The target was a GIY-YIG domain-containing protein from the Patescibacteria group.

Target sequence: MEGCVYILNTANGNKYIGSTINIERRYNEHAAGKVFSTKNKLPVTLIAFRKFSDVREAAMWEKKYKRSHGQLERDLKKGILVLTPQSKLRPDALPAGQSPLGGARP

Starting sequence of the 90-residue minibinder: SIFRAEYRLRIKGKPRTFVAEVFELQKDYFMVEVFLEDENGNRRLLQVKFIEGASEEEAKREGRKLFKKWFKKLKKEPGVELIAKSFKEQ

In silico complex, binder last:
């Protein structure tokens, strides 16, 4: 049975990592607030996913990416995961704190 | 994106942009998103659909279908007013 690992961006800029046998159904469930772990972090956007021919392998990689965000970032850069347009928003969003005031000053 | 349709709506007096977009993620693999966007750019996803093994034209057709389906649903809610239409296609 096929499976996917998927990566969501949540409202606070944090990433959520999950696995599923049906990414379409699961993403719709997240977006509708039907998933306990993300219902208080809406809105969510899908930024990337990785398909596997075996859902047990997807579950294993979910755990690997949860344990090592460095591994996830490397695999994102290598093109191992399919990226959505939302993945281009920001690669390293950090806590709200805002813009550097001297940003694009002369 | 290879297709975007949008209506600018007013829902209970507040501006909202109703959108369907179609993206090619990989060859013959598409994602359709349907969402509302508030005046601050915050999105509420209404539906996503993934389409595998399809042509661009088939994916665009699905995008139009979902856009119409969700607009029908939105019109049933009180206080929905259509302000403007636009769409882009490549």
């Amino acid at each position: 049975m096929e499976g996917c690992v998927y990566i969501l961006n949540t409202a606070n800029g944090n990433k959520y990592i999950g696995s599923t046998i049906n990414i379409e159904r699961r993403y719709n469930e997240h977006a509708a607030g039907k998933v306990f772990s993300t219902k208080n972090k809406l809105p969510v956007t899908l930024i990337a996913f990785r398909k596997f021919s075996d859902v047990r392998e997807a579950a294993m990689w979910e755990k690997k990416y949860k344990r090592s965000h460095g591994q996830l970032e490397r695999d994102l850069k290598k093109g191992i995961l399919v990226l959505t347009p939302q993945s281009k928003l920001r690669p390293d969003a950090l806590p709200a704190g805002q813009s550097p005031l001297g940003g694009a000053r002369p | 994106s290879i297709f975007r349709a949008e209506y600018r709506l007013r829902i209970k007096g507040k501006p909202r942009t109703f959108v369907a977009e179609v993206f090619e993620l990989q060859k013959d693999y598409f994602m359709v998103e349907v969402f509302l966007e508030d005046e601050n750019g915050n999105r509420r996803l209404l539906q996503v659909k993934f389409i595998e093994g399809a042509s661009e034209e088939e994916a665009k057709r699905e995008g139009r279908k979902l856009f119409k389906k969700w607009f029908k649903k939105l019109k049933k809610e009180p206080g929905v007013e259509l302000i403007a239409k636009s769409f882009k296609e490549q």

All structures, and all effects on binding inferred from them, were computed predictions rather than measurements.

The first trial introduced Y29E into the binder's third strand, where the tyrosine lay against target F49 and K51. The predicted effect was negative, and the starting design remained the baseline. The variant could not be placed reliably on the target. Although glutamate could in principle pair with the lysine, it was probably a poor substitute for a nonpolar surface beside target F49.

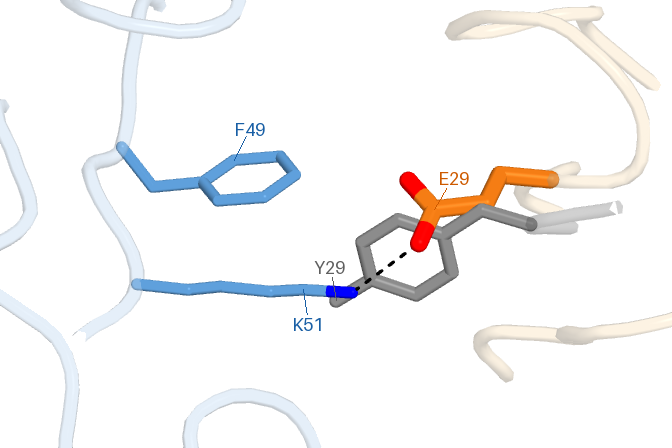
Y29E beside target F49 and K51, with the old side chain in gray, the new one in orange and target residues in blue. Dashes in these pictures mark polar contacts in a single prediction; the text goes by what most predictions agree on, which may be fewer bonds.

Q47M altered a fourth-strand glutamine that only grazed target N28. The predicted effect was neutral, and the mutation was not kept. Methionine made the same marginal contact, suggesting that neither side chain contributed much to the interface.

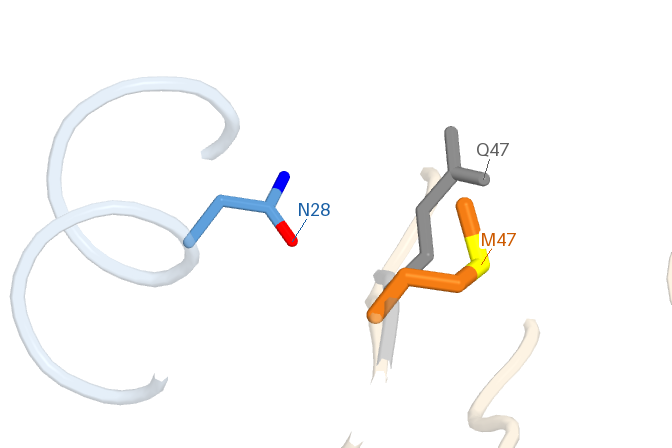
Q47M beside target N28.

The neighbouring binder residue was changed by V48E. The valine rested on target Y27, and its backbone formed a hydrogen bond with target N28. This mutation had a negative predicted effect and left no dependable model of the complex. Since glutamate retains the same backbone groups, the likelier problem was a charge placed against the aromatic ring.

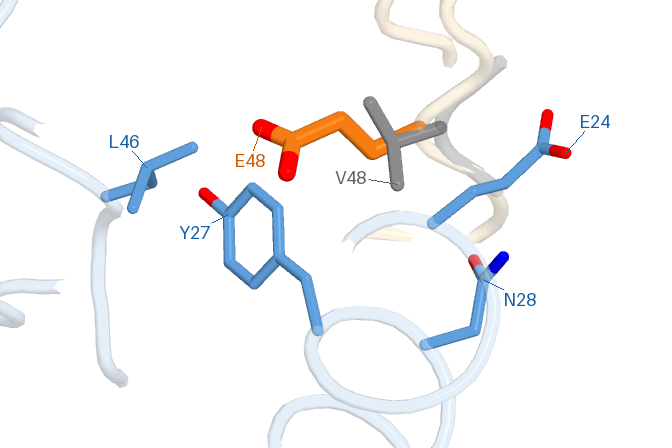
V48E superimposed on the baseline pose, with target E24, Y27, N28 and L46.

Further along the fourth strand, F50R replaced a phenylalanine that nestled among target I23, E24, L46 and F49 and made a backbone hydrogen bond to E24. The predicted effect was negative. No clear binding arrangement emerged, perhaps because burying arginine in this largely hydrophobic patch cost more than the nearby glutamate could repay.

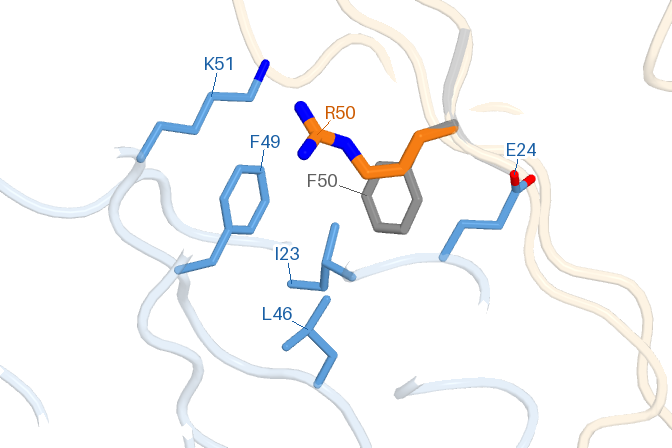
F50R superimposed on the baseline pose, with target I23, E24, L46, F49 and K51.

F50V exchanged the same ring for a small, branched hydrophobic side chain. Here too the predicted effect was negative, and the binder's placement became uncertain. Hydrophobicity alone appeared insufficient, as valine probably could not span the surface that phenylalanine had covered.

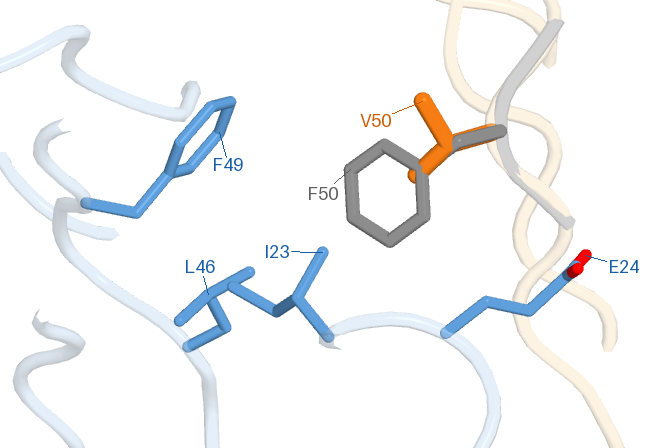
F50V overlaid on the baseline pose, with target I23, E24, L46 and F49.

With F50N, a short polar amide took the place of the ring in that patch. The mutation was negative in its predicted effect and yielded no trustworthy pose. Asparagine presumably combined two drawbacks, filling less space while bringing polar groups into nonpolar surroundings.

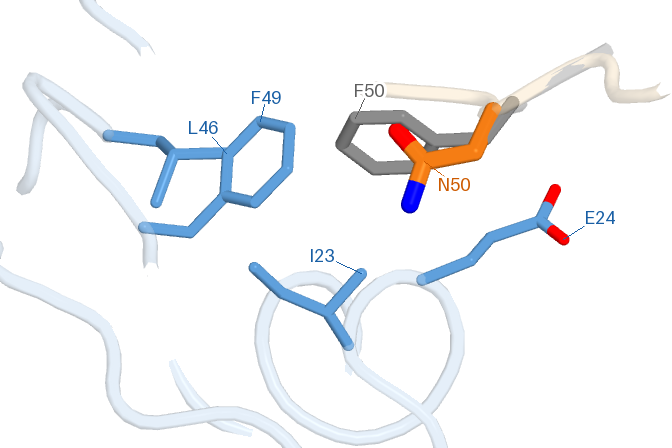
F50N among target I23, E24, L46 and F49.

F50Y retained the ring that contacted these target residues and added a hydroxyl. Its predicted effect was negative, again without a well-defined complex, so binder F50 stayed. The hydroxyl may have lacked room or a hydrogen-bonding partner. Together, the substitutions suggested that the site favored a large, wholly nonpolar side chain.

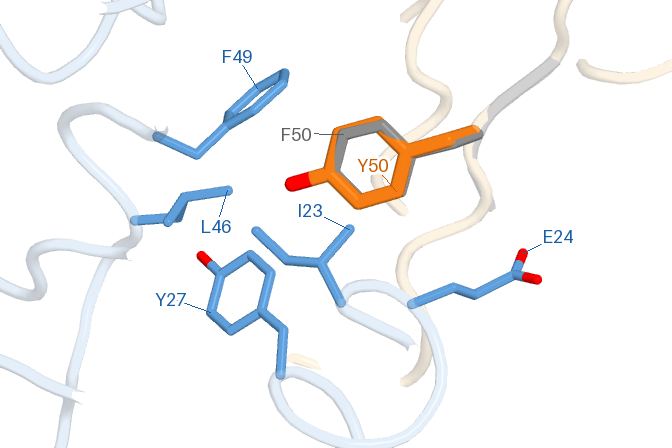
F50Y overlaid on the baseline pose, with target I23, E24, Y27, L46 and F49.

Y29L put an aliphatic residue in place of the tyrosine that touched target F49 and K51. The predicted effect was negligible, and the baseline was unchanged. Leucine kept the contact with F49 but not K51, the binder shifted, and binder E33 lost its hydrogen bond to target Y27. Compared with Y29E, this implied that nonpolar contact mattered more here than aromaticity.

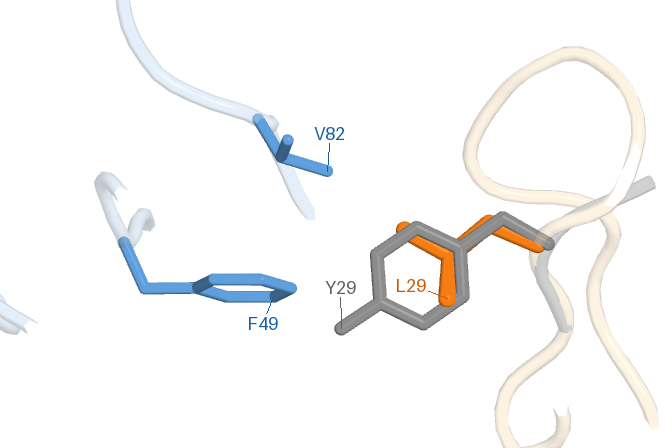
Y29L with target F49 and V82, the earlier binder superimposed on the new pose.

In the binder's second strand, L25V shortened a leucine that sat against target F49, V82 and T84. A negative effect was predicted. The variant had no reliable pose, possibly because valine could not reach far enough toward these residues.

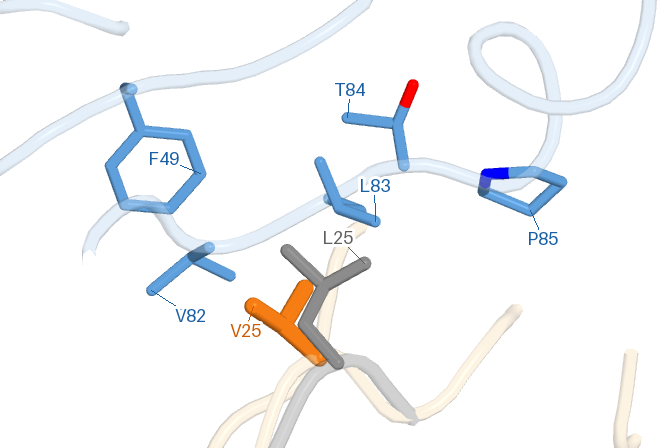
L25V superimposed on the baseline pose, with target F49, V82, L83, T84 and P85.

L25M offered the same target surface a longer, more flexible side chain. The predicted effect was again negative, with the complex poorly determined, and leucine was retained. As both replacements were hydrophobic, the preference probably reflected leucine's particular length and branching.

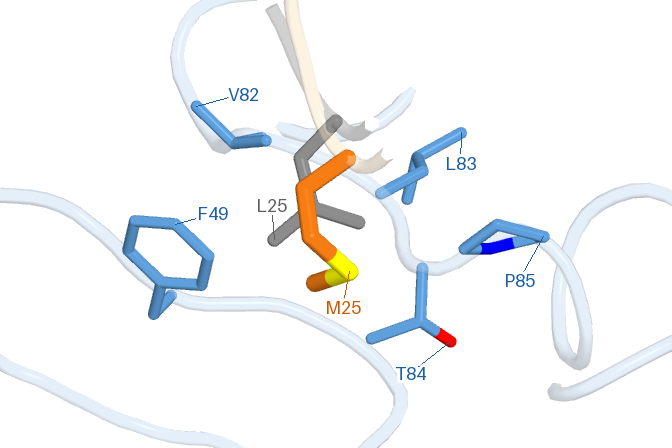
L25M near target F49, V82, L83, T84 and P85.

R44W changed a fourth-strand arginine that had no consistent contact with the target. The predicted effect was strongly positive, and this variant became the baseline. Tryptophan lay against target L42 and P43 and the loop stretch comprising G97, Q98, S99 and P100. The pose shifted, bringing binder R16 onto target P100 and binder L36 onto target P100 and L101, while binder F50 lost contact with target L46. The broad indole ring probably gave these loops a surface to settle against, extending the interface.

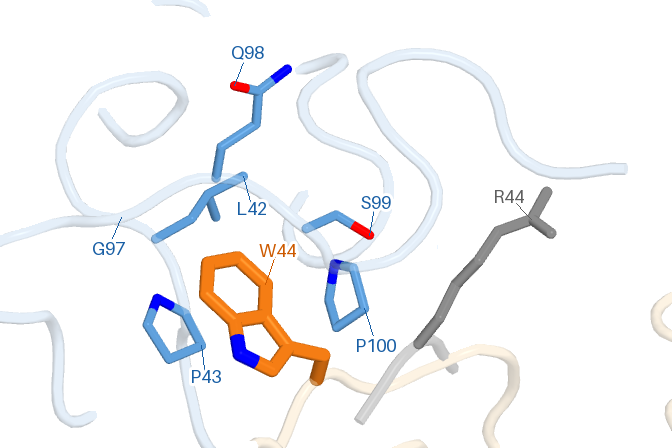
R44W with target L42, P43 and G97 to P100.

On this background, M31L replaced a third-strand methionine that leaned on target T84. The predicted effect was strongly negative, and the mutation was discarded. Leucine scarcely reached T84, and binder V48 lost a contact with target E24, although binder F50 regained target L46. Methionine's longer, unbranched chain may have been needed to bridge the gap.

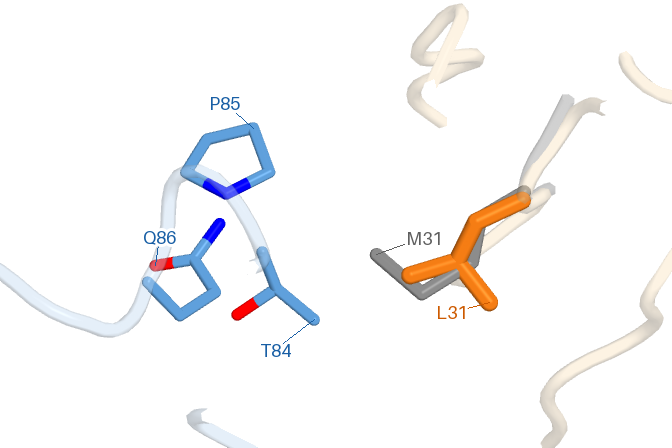
M31L beside target T84, P85 and Q86.

W44V substituted a small side chain for the tryptophan lying on target L42, P43 and G97 to P100. Its predicted effect was large and negative, so tryptophan stayed. No credible pose was obtained, consistent with valine being too small to support the loops. Lost contacts were not a full explanation, however, since the starting design had adopted a pose without them.

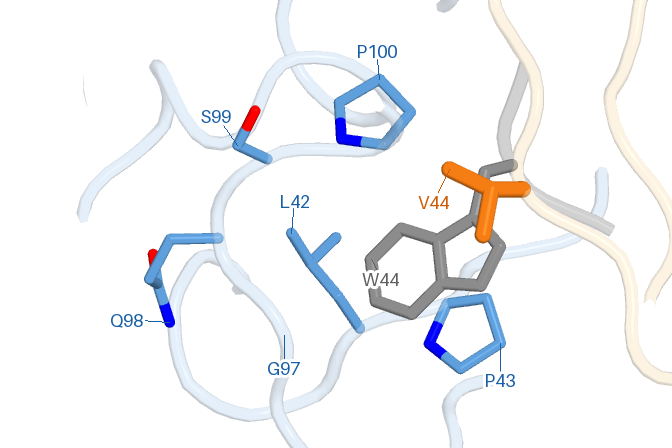
W44V with target L42, P43 and G97 to P100.

L36F enlarged the third-strand residue that now touched target P100 and L101. Essentially no effect was predicted, and the baseline kept leucine. Phenylalanine met the same partners, suggesting that this site accepted either hydrophobic residue but gained nothing from extra bulk.

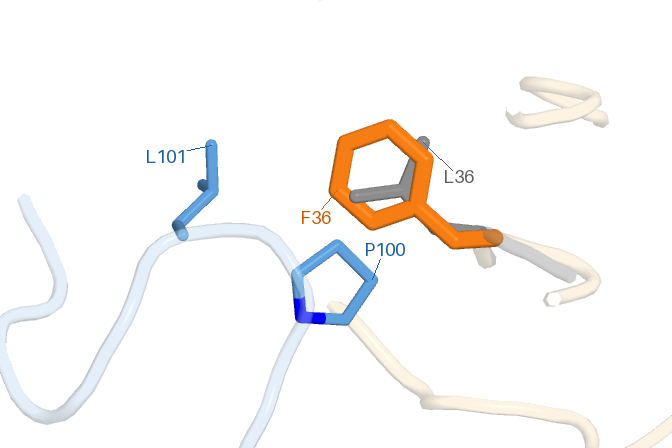
L36F beside target P100 and L101.

In the fourth strand, N42R lengthened a residue that only brushed target P43 and L94. The predicted effect was positive, and the mutation joined R44W in the baseline. Arginine lay along target P43, D92 and L94, forming a salt bridge with D92 and a hydrogen bond to the backbone of target P95. Binder N40 also gained contact with target L94, while binder R43 lost target Q86. Arginine's reach and hydrogen-bond donors probably suited a loop offering both nonpolar surface and oxygen acceptors.

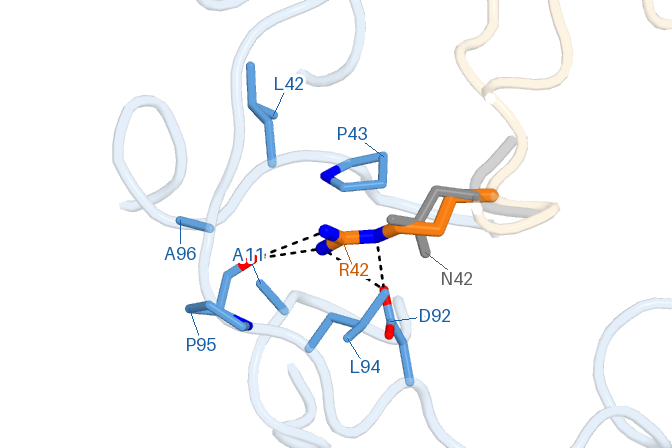
N42R with nearby target residues, including P43, D92, L94 and P95.

F50Y was then tested in the N42R/R44W background, where the phenylalanine contacted target I23, E24 and F49 and retained its backbone hydrogen bond to E24. The predicted effect was strongly negative, and the baseline stood. Once more the binder could not be positioned with confidence, so the added loop contacts apparently did not compensate for a hydroxyl in this patch.

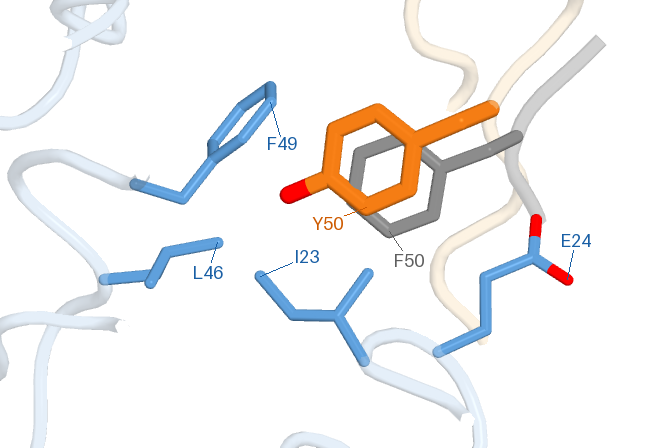
F50Y among target I23, E24, L46 and F49.

F23N replaced a second-strand phenylalanine resting on target P85 with a small polar residue. The predicted effect was positive, and the mutation was carried forward. Asparagine still touched P85, and contacts were gained between binder L25 and target V82, binder R43 and target Q86, and binder K49 and target E24. Meanwhile, binder E33 lost hydrogen bonds to target Y27 and Q86, and binder R42 lost its salt bridge to target D92. The smaller side chain may have let its neighbours settle more closely, but these mixed changes did not clearly explain the gain.

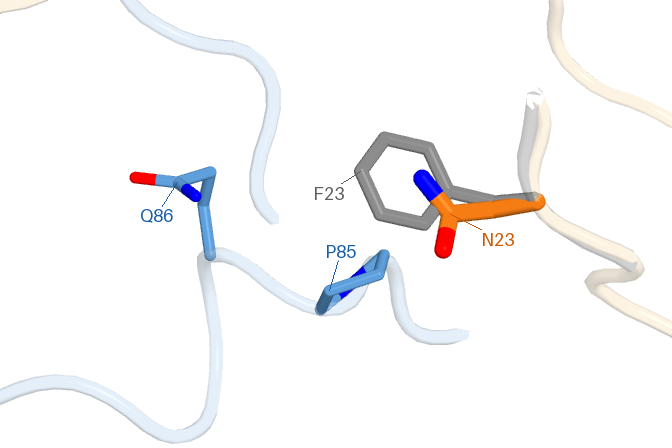
F23N beside target P85 and Q86.

E77Q removed the charge from a binder loop residue that formed a salt bridge with target R105. The predicted effect was neutral, and the mutation was not adopted. Glutamine instead contacted target P106, as did binder W70 and K73, while binder L46 gained a backbone hydrogen bond to target R105. These interactions may have offset the lost charge pair.

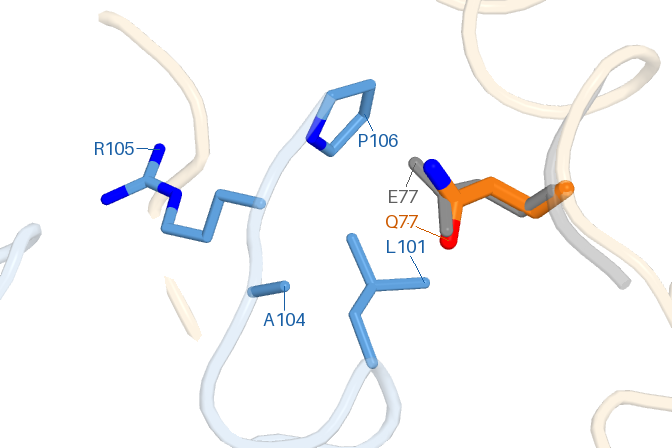
E77Q with target L101, A104, R105 and P106.

The best design overall was F23N/N42R/R44W. Its interface was modelled with confidence, and the combined predicted effect relative to the starting design was strongly positive.

Final sequence: SIFRAEYRLRIKGKPRTFVAEVNELQKDYFMVEVFLEDENGRRWLLQVKFIEGASEEEAKREGRKLFKKWFKKLKKEPGVELIAKSFKEQ

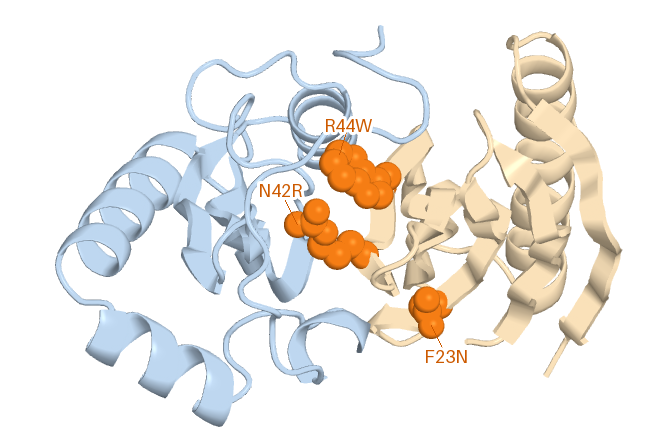
The final complex, with the target in pale blue, the binder in pale orange and the side chains of F23N/N42R/R44W as orange spheres.

Taken together, the predictions favored a binder whose strands presented closely fitting nonpolar side chains to the target surface around I23, Y27, F49, V82 and T84. On the binder, this meant phenylalanine at position 50, leucine at 25, methionine at 31, valine at 48, and tyrosine or leucine at 29. They also favored engaging the target loops around P43 and D92 to L101, using a broad aromatic ring at binder position 44, a long hydrogen-bonding arginine at 42, and leucine or phenylalanine at 36. Beside target P85, a small polar asparagine at binder position 23 was preferred to phenylalanine, whereas the salt bridges made by binder R42 and E77 appeared dispensable. The binder changes to avoid, according to the predictions, were glutamate at 29 or 48, a small residue such as valine at 44, a smaller or more polar residue at 50, and even the conservative replacements tried at 25 and 31.